# Designing a minibinder against a BrnT family toxin

A phenylalanine sits on a strand at the heart of this binding site, with a helix bearing methionine, tyrosine and several charged residues alongside. The target is a BrnT family toxin from Coriobacteriia, and the binder is a 63-residue miniprotein.

Target sequence: MRILWDKDKARVNEEKRGVTFEEAAEVLAGSCIAFASNANGEKRFRAVARIRGEYLTVIYADRHGTRRIISARHSSPKERQMYERYNDQRA

Starting binder: MKPEITWEVLLPNGGTITFTAETLKKNSPKAKKVIERKEKNPSVPLSEEEYDVILDVIYDLLQ

Predicted complex (target, then binder):
């Protein structure tokens, strides 16, 4: 799996949201739960995981096995609940 | 003429579960309201709140 991003978008995202795209790539490389839909046109993915105690949400597009990070942020309370509910906690 | 709108959950183990608009509407009045709004105004994207309604329904259905 390849992960790519635009460095100017990464800089703006870090300034605006306090999350680096390097952190976002860790979400995508590890164990996460993702939600995808074509409801808004091009299929977009929303991945949620916990990295070093922080819950992060990463928006990305996938084309031909390459994932391009679009934005990243700290997860909402609902996203955190969904991650915990699904991530082995149900077993 | 457009591709059917779907929602997918990509599981940590690599599995994928797909929900169609029909399935979501059948199982949730809240989801039905959101989906019908989108169908009536397709050029207006789902808001984050609308998207979260669909996500909540999907996760409840996964139980």
């Amino acid at each position: 799996m390849r992960i790519l991003w635009d460095k100017d978008k990464a800089r703006v995202n870090e300034e605006k949201r306090g999350v680096t795209f390097e952190e976002a790539a860790e979400v995508l490389a590890g164990s996460c739960i993702a939600f995808a839909s074509n409801a808004n046109g091009e299929k977009r993915f929303r991945a949620v995981a916990r990295i070093r105690g922080e819950y992060l949400t990463v928006i990305y597009a996938d084309r031909h096995g390459t994932r391009r990070i679009i934005s990243a942020r700290h997860s909402s309370p609902k996203e955190r609940q969904m991650y915990e509910r699904y991530n082995d906690q149900r077993a | 003429m457009k591709p059917e709108i779907t929602w997918e959950v990509l599981l940590p183990n690599g599995g994928t579960i797909t929900f169609t608009a029909e399935t979501l509407k059948k199982n949730s009045p809240k989801a039905k309201k959101v989906i019908e709004r989108k169908e009536k105004n397709p050029s207006v994207p789902l808001s984050e709140e609308e998207y979260d309604v669909i996500l909540d329904v999907i996760y409840d259905l996964l139980q």

The binder's first strand pairs with the target strand carrying that phenylalanine, Phe35, while its third helix lies across target Phe35, Met82 and Tyr86. Every structure and outcome here is a computer prediction, and none is measured. Each mutant is built on the incumbent, the best design so far, and its mutations carry forward only if it ranks better.

1. Problem: What does p.Leu11Phe/p.Lys38Trp do? Solution: It is predicted to boost binding and becomes the incumbent. On the binder's first strand, Phe11 keeps leucine's contact with target Tyr86 and adds Ile33. In the second helix, Trp38 trades a hydrogen bond to the target's Ala39 backbone for packing against Ser37 and Ala39. Both rings plausibly bury more surface, but the pose also shifts, so neither earns sole credit.

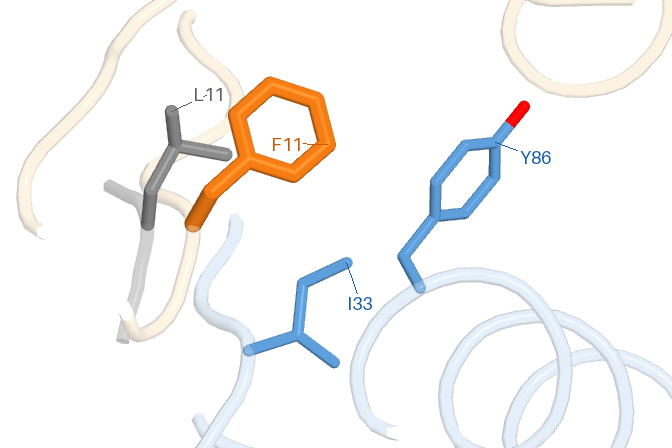
The p.Leu11Phe site, with the old side chain gray, the new one orange, and target Ile33 and Tyr86 blue. Throughout, dashed lines are the polar contacts of just the one model drawn; the description keeps to bonds found in a majority of the models.

2. Problem: How does p.Glu48Ser/p.Tyr59Gln fare in the third helix? Solution: It ranks worse. Serine loses the salt bridge to target Arg73. Glutamine hydrogen-bonds to target Lys78 and still touches Met82, but gives up tyrosine's packing against Gln81 and Arg85. Either loss could be responsible.

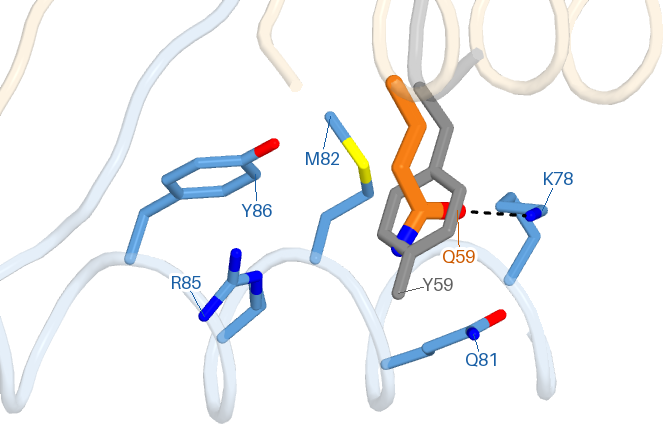
The p.Tyr59Gln site with target Lys78, Gln81, Met82 and Arg85.

3. Problem: What follows from p.Glu8Trp/p.Trp38Tyr? Solution: The predicted effect is strongly negative. Binder Trp8 spreads over target residues including Ala36, Lys43 and Phe45, but cannot form glutamate's salt bridge to Lys43. Binder Tyr38 leaves target Ser37 and hydrogen-bonds to Asn40. The added contacts apparently fail to repay those lost.

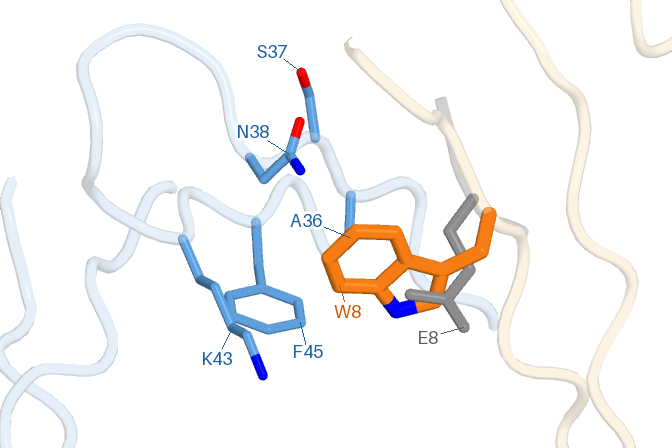
The p.Glu8Trp site with target Ala36, Lys43 and Phe45.

4. Problem: Where does p.Pro42Ser/p.Leu62Phe rank? Solution: It is a poorer predicted binder. Binder Phe62 rests against target Tyr86, as leucine does, and adds a backbone hydrogen bond to Arg85, while the new serine only grazes the target. The contacts offer no clear explanation, though removing proline may loosen its loop.

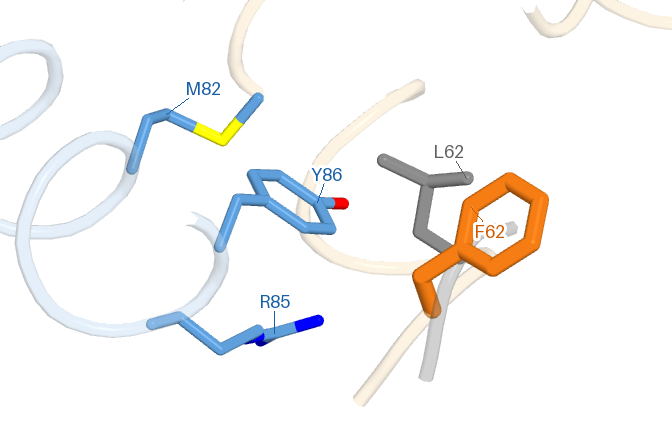
The p.Leu62Phe site with target Met82, Arg85 and Tyr86.

5. Problem: What happens with p.Glu48Asp/p.Ile58Met? Solution: The pair is predicted to be helpful, and both mutations join the incumbent. The shorter acid preserves the salt bridge to target Arg73. Binder position 58 stays peripheral, brushing target Phe35 instead of Met82, while binder Tyr51 gains packing against Phe35. The third helix may settle more snugly, through either mutation.

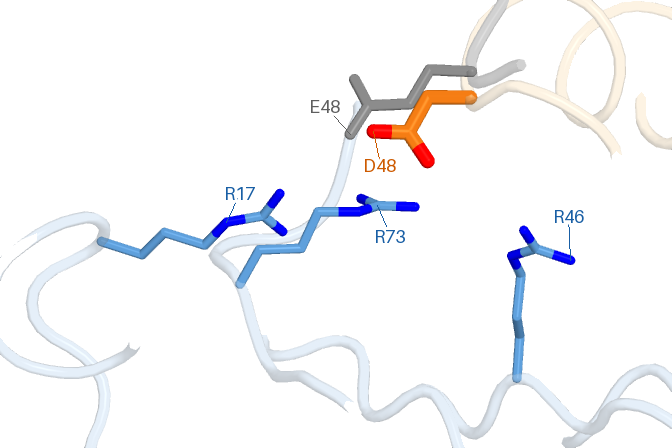
The p.Glu48Asp site with target Arg17, Arg46 and Arg73.

6. Problem: How does the first strand take p.Glu8Asp/p.Phe11Asp? Solution: This mutant ranks far worse. Binder Asp8 keeps its backbone pairing but loses the salt bridge to target Lys43, suggesting that reach matters as well as charge. Binder Asp11 loses target Ile33 and puts a charge against Tyr86, where shedding water is probably costly.

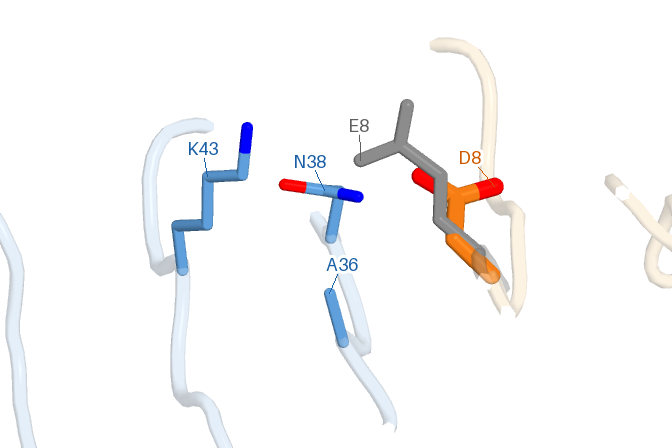
The p.Glu8Asp site with target Ala36, Asn38 and Lys43.

7. Problem: What comes of p.Phe11Val/p.Asp48Glu? Solution: It is predicted to diminish binding sharply. In the incumbent, these positions meet target Ile33, Tyr86 and Arg73, but the mutant cannot be placed reliably, so its contacts are unknown. Since an earlier incumbent accommodates Glu48, suspicion falls on the small valine.

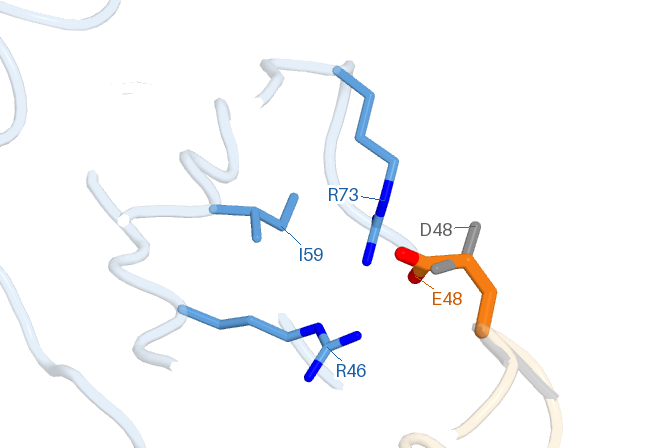
The p.Asp48Glu site, laid onto the earlier design's pose, with target Arg46 and Arg73.

8. Problem: What is the effect of p.Leu10Val/p.Pro12Ala? Solution: The predicted effect is negative. Valine holds the strand pairing with target Ala34 but no longer reaches Phe35. In the following loop, alanine gains a backbone hydrogen bond with target Cys32 while surrendering proline's packing against Cys32, Ile33 and Asn87. The smaller side chains probably cover too little.

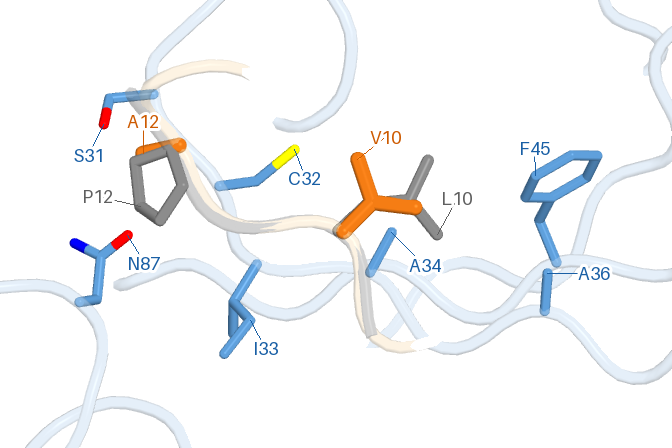
The p.Leu10Val/p.Pro12Ala sites with target Cys32, Ile33, Ala34 and Asn87.

9. Problem: How does p.Leu10Tyr/p.Leu46Ala compare? Solution: It is predicted to be harmless, ranking about level, and the incumbent stays. Tyrosine exchanges target Phe35 for Phe45 and a hydrogen bond to Lys43, possibly an even trade. Binder Leu46, in a loop, has little contact to lose, and its replacement makes a backbone hydrogen bond to target Arg46.

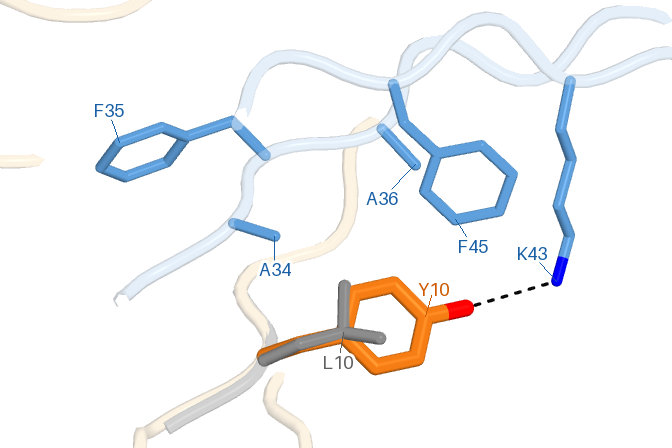
The p.Leu10Tyr site with target Phe35, Lys43 and Phe45.

10. Problem: What about p.Leu10Trp/p.Leu55Gln? Solution: The pair is predicted to be harmful. Tryptophan reaches target Phe45 but stops packing against Ala34 and Phe35. In the third helix, glutamine retains target Phe35 and hydrogen-bonds to Glu79, without leucine's packing along Lys78 and Glu79. A polar amide may suit this spot poorly, and binder Asp48 also loses its salt bridge.

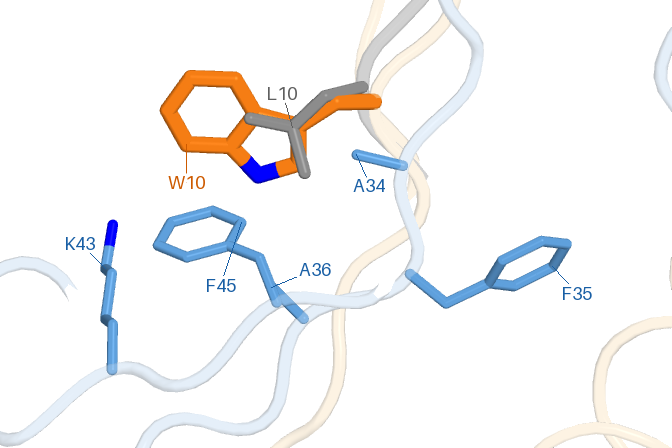
The p.Leu10Trp site with target Ala34, Phe35 and Phe45.

11. Problem: What does p.Trp7Phe/p.Asn13Met change? Solution: It ranks far better and takes over as incumbent. Phenylalanine sits against target Ser37 just as tryptophan does, and binder position 13 merely skims the target's tail before and after. Elsewhere, binder Glu8 gains packing with target Ala36 and binder Trp38 with target Asn38, while binder Phe11 loses target Ile33. A smaller ring might help the strand settle, but the contacts do not explain so large a gain.

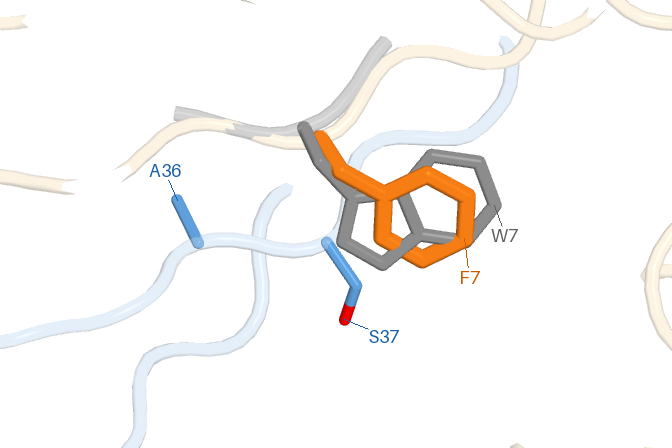
The p.Trp7Phe site with target Ala36 and Ser37.

12. Problem: Where does p.Leu46Ala/p.Asp48Thr land? Solution: It is a much poorer predicted binder. Neutral threonine forfeits the salt bridge to target Arg73, and alanine makes no lasting contact. Because the same alanine appears in the level-ranking ninth mutant, the missing acid is the likelier cause.

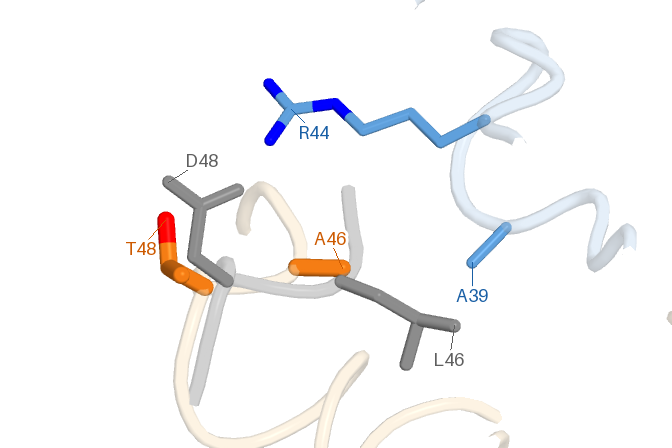
The p.Leu46Ala/p.Asp48Thr sites, with the old binder laid onto the new pose, beside target Ala39 and Arg44.

13. Problem: How does p.Glu8Val/p.Val9Phe perform? Solution: Predicted binding diminishes. Binder Phe9 keeps valine's contacts with target Ile33 and Phe35 and extends to Met82 and Tyr86. Binder Val8, however, has no charge to offer target Lys43. That loss may outweigh the extra packing, or the ring may crowd the interface.

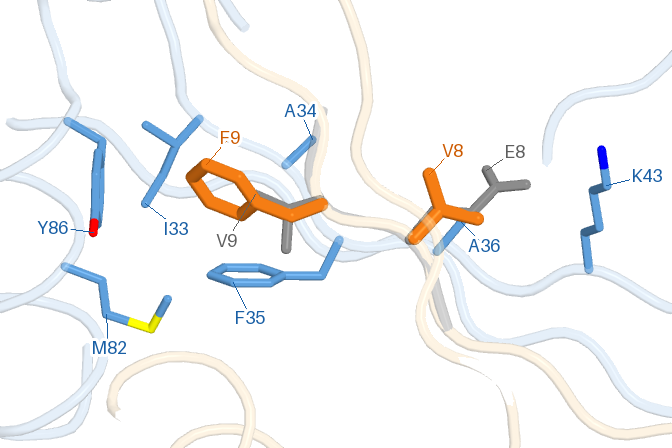
The p.Glu8Val/p.Val9Phe sites with target Ile33, Phe35, Lys43 and Met82.

14. Problem: What results from p.Leu55Val/p.Leu62Glu? Solution: These mutations are predicted to be very harmful. Valine touches target Phe35 and Met82 but falls short of Lys78 and Glu79, and glutamate nearly lets go of Tyr86. The third helix probably loses hydrophobic grip, and binder Glu8 parts from target Lys43 as well.

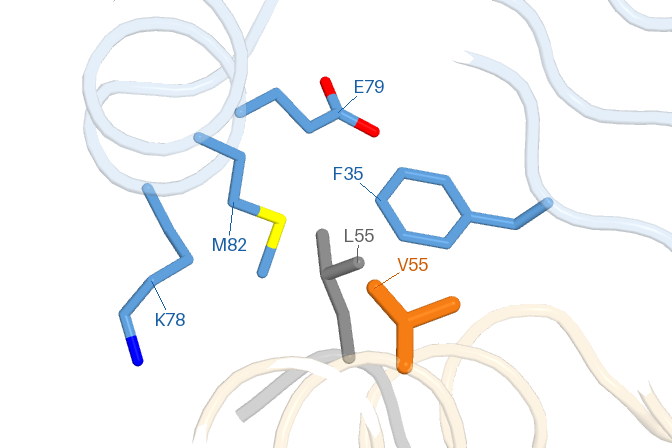
The p.Leu55Val site with target Phe35, Lys78, Glu79 and Met82.

15. Problem: How does p.Pro12Thr/p.Tyr59Phe turn out? Solution: It ranks much worse. Threonine meets target Ser31 in place of Cys32 and Ile33. Phenylalanine, lacking tyrosine's hydroxyl, loses the hydrogen bond to target Gln81 and swaps Arg85 for Tyr86. Both the proline's shape and the hydroxyl may matter, but this pair cannot separate them.

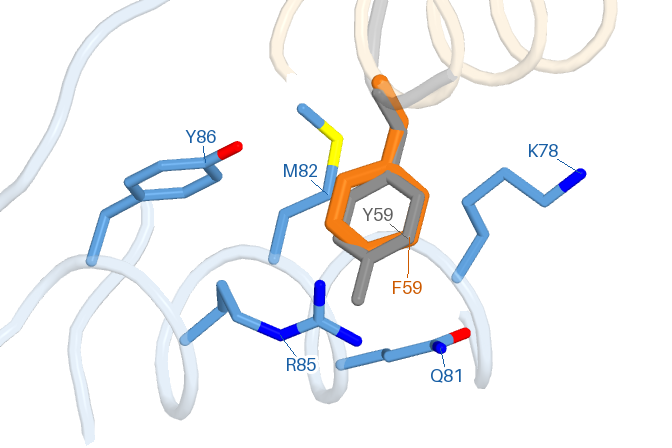
The p.Tyr59Phe site with target Gln81, Met82, Arg85 and Tyr86.

16. Problem: What does p.Glu8Tyr/p.Val9Ile bring? Solution: Its predicted effect is negative. Isoleucine matches valine's contacts with target Ile33 and Phe35, while tyrosine lies against Ala36 and Phe45 without the Lys43 salt bridge. Once again, packing seems a weak substitute for that charge pair.

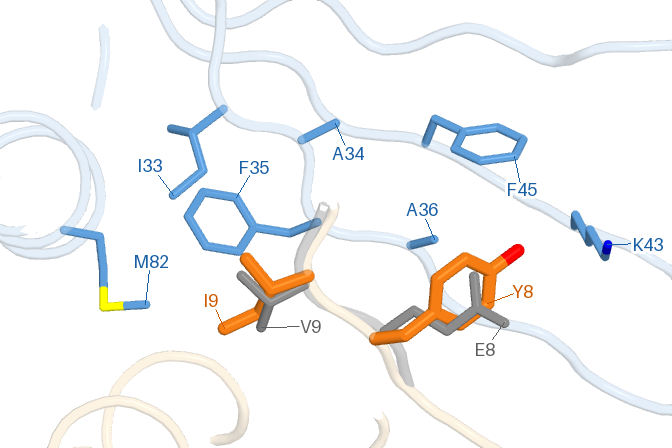
The p.Glu8Tyr/p.Val9Ile sites with target Ile33, Phe35, Lys43 and Phe45.

17. Problem: How does p.Val9Trp/p.Gln63Phe rank? Solution: It is a far poorer predicted binder. Tryptophan abandons target Ile33 and Phe35 for Met82, perhaps because it is too bulky for valine's niche. At the binder's end, phenylalanine replaces a hydrogen bond to target Tyr86 with packing against Arg85.

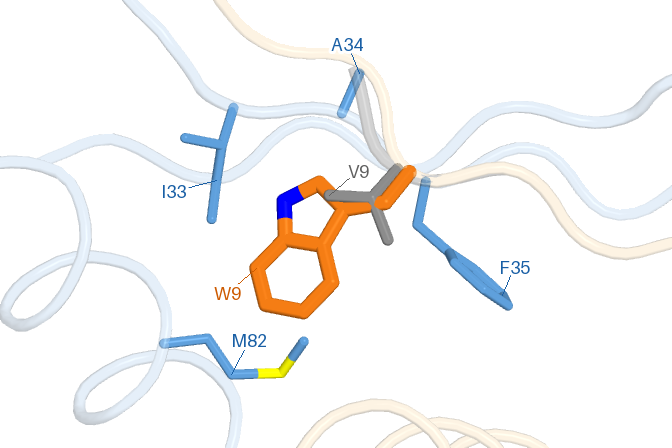
The p.Val9Trp site with target Ile33, Phe35 and Met82.

18. Problem: What happens with p.Phe7His/p.Leu55Val? Solution: It is predicted to diminish binding greatly. Histidine maintains the contact with target Ser37, though it is more polar. Valine again misses target Lys78 and Glu79, and binder Glu8 again loses its salt bridge. The repeat points toward valine, which is short and generally ill suited to helices, without clearing histidine.

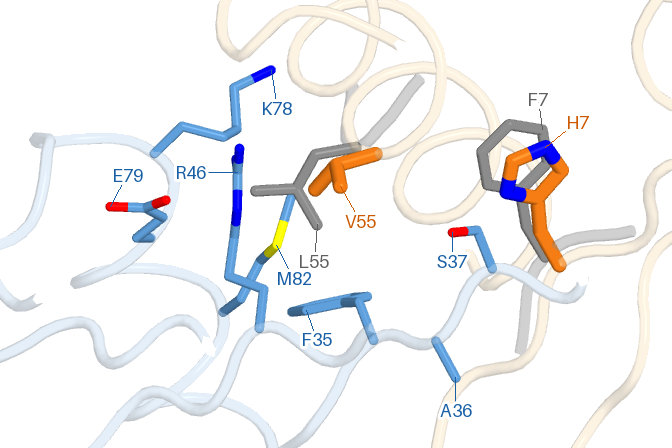
The p.Phe7His/p.Leu55Val sites with target Phe35, Ser37, Lys78 and Glu79.

The best design overall is mutant 11, which carries p.Trp7Phe/p.Leu11Phe/p.Asn13Met/p.Lys38Trp/p.Glu48Asp/p.Ile58Met. It ranks far better than the start, and its interface is predicted with confidence.

Final binder: MKPEITFEVLFPMGGTITFTAETLKKNSPKAKKVIERWEKNPSVPLSDEEYDVILDVMYDLLQ

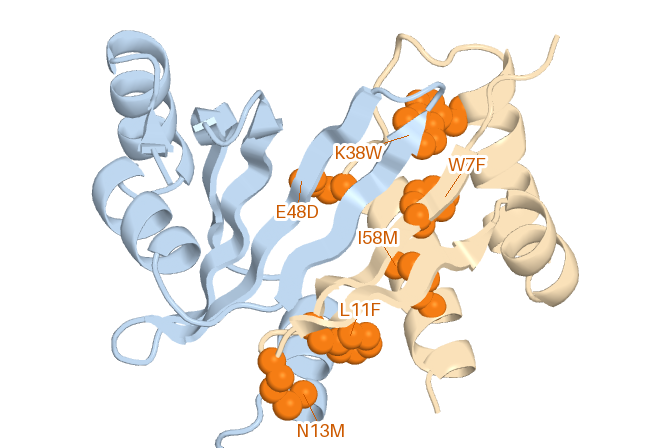
The final complex, with the target pale blue, the binder pale orange, and side chains that differ from the start as orange spheres.

For this target, the predictions favor a strand whose positions 6, 8 and 10 pair with the backbone of target Asn38, Ala36 and Ala34. Along it, they favor a long acid at 8 for target Lys43, a compact hydrophobic residue at 9 for Ile33 and Phe35, and leucine or tyrosine at 10. Binder Phe7, Phe11, Pro12 and Trp38 supply the surrounding packing.

On the third helix, they favor an acid at 48 for target Arg73, leucine at 55 between target Phe35 and the neighboring helix, tyrosine at 59 for target Gln81, Met82 and Arg85, and leucine at 62 for target Tyr86. They disfavor removing either acid, shortening binder Leu55, putting large rings at 9, replacing binder Pro12, or setting negative charge against target Tyr86. Since the mutations all come in pairs, each single-position preference remains an inference.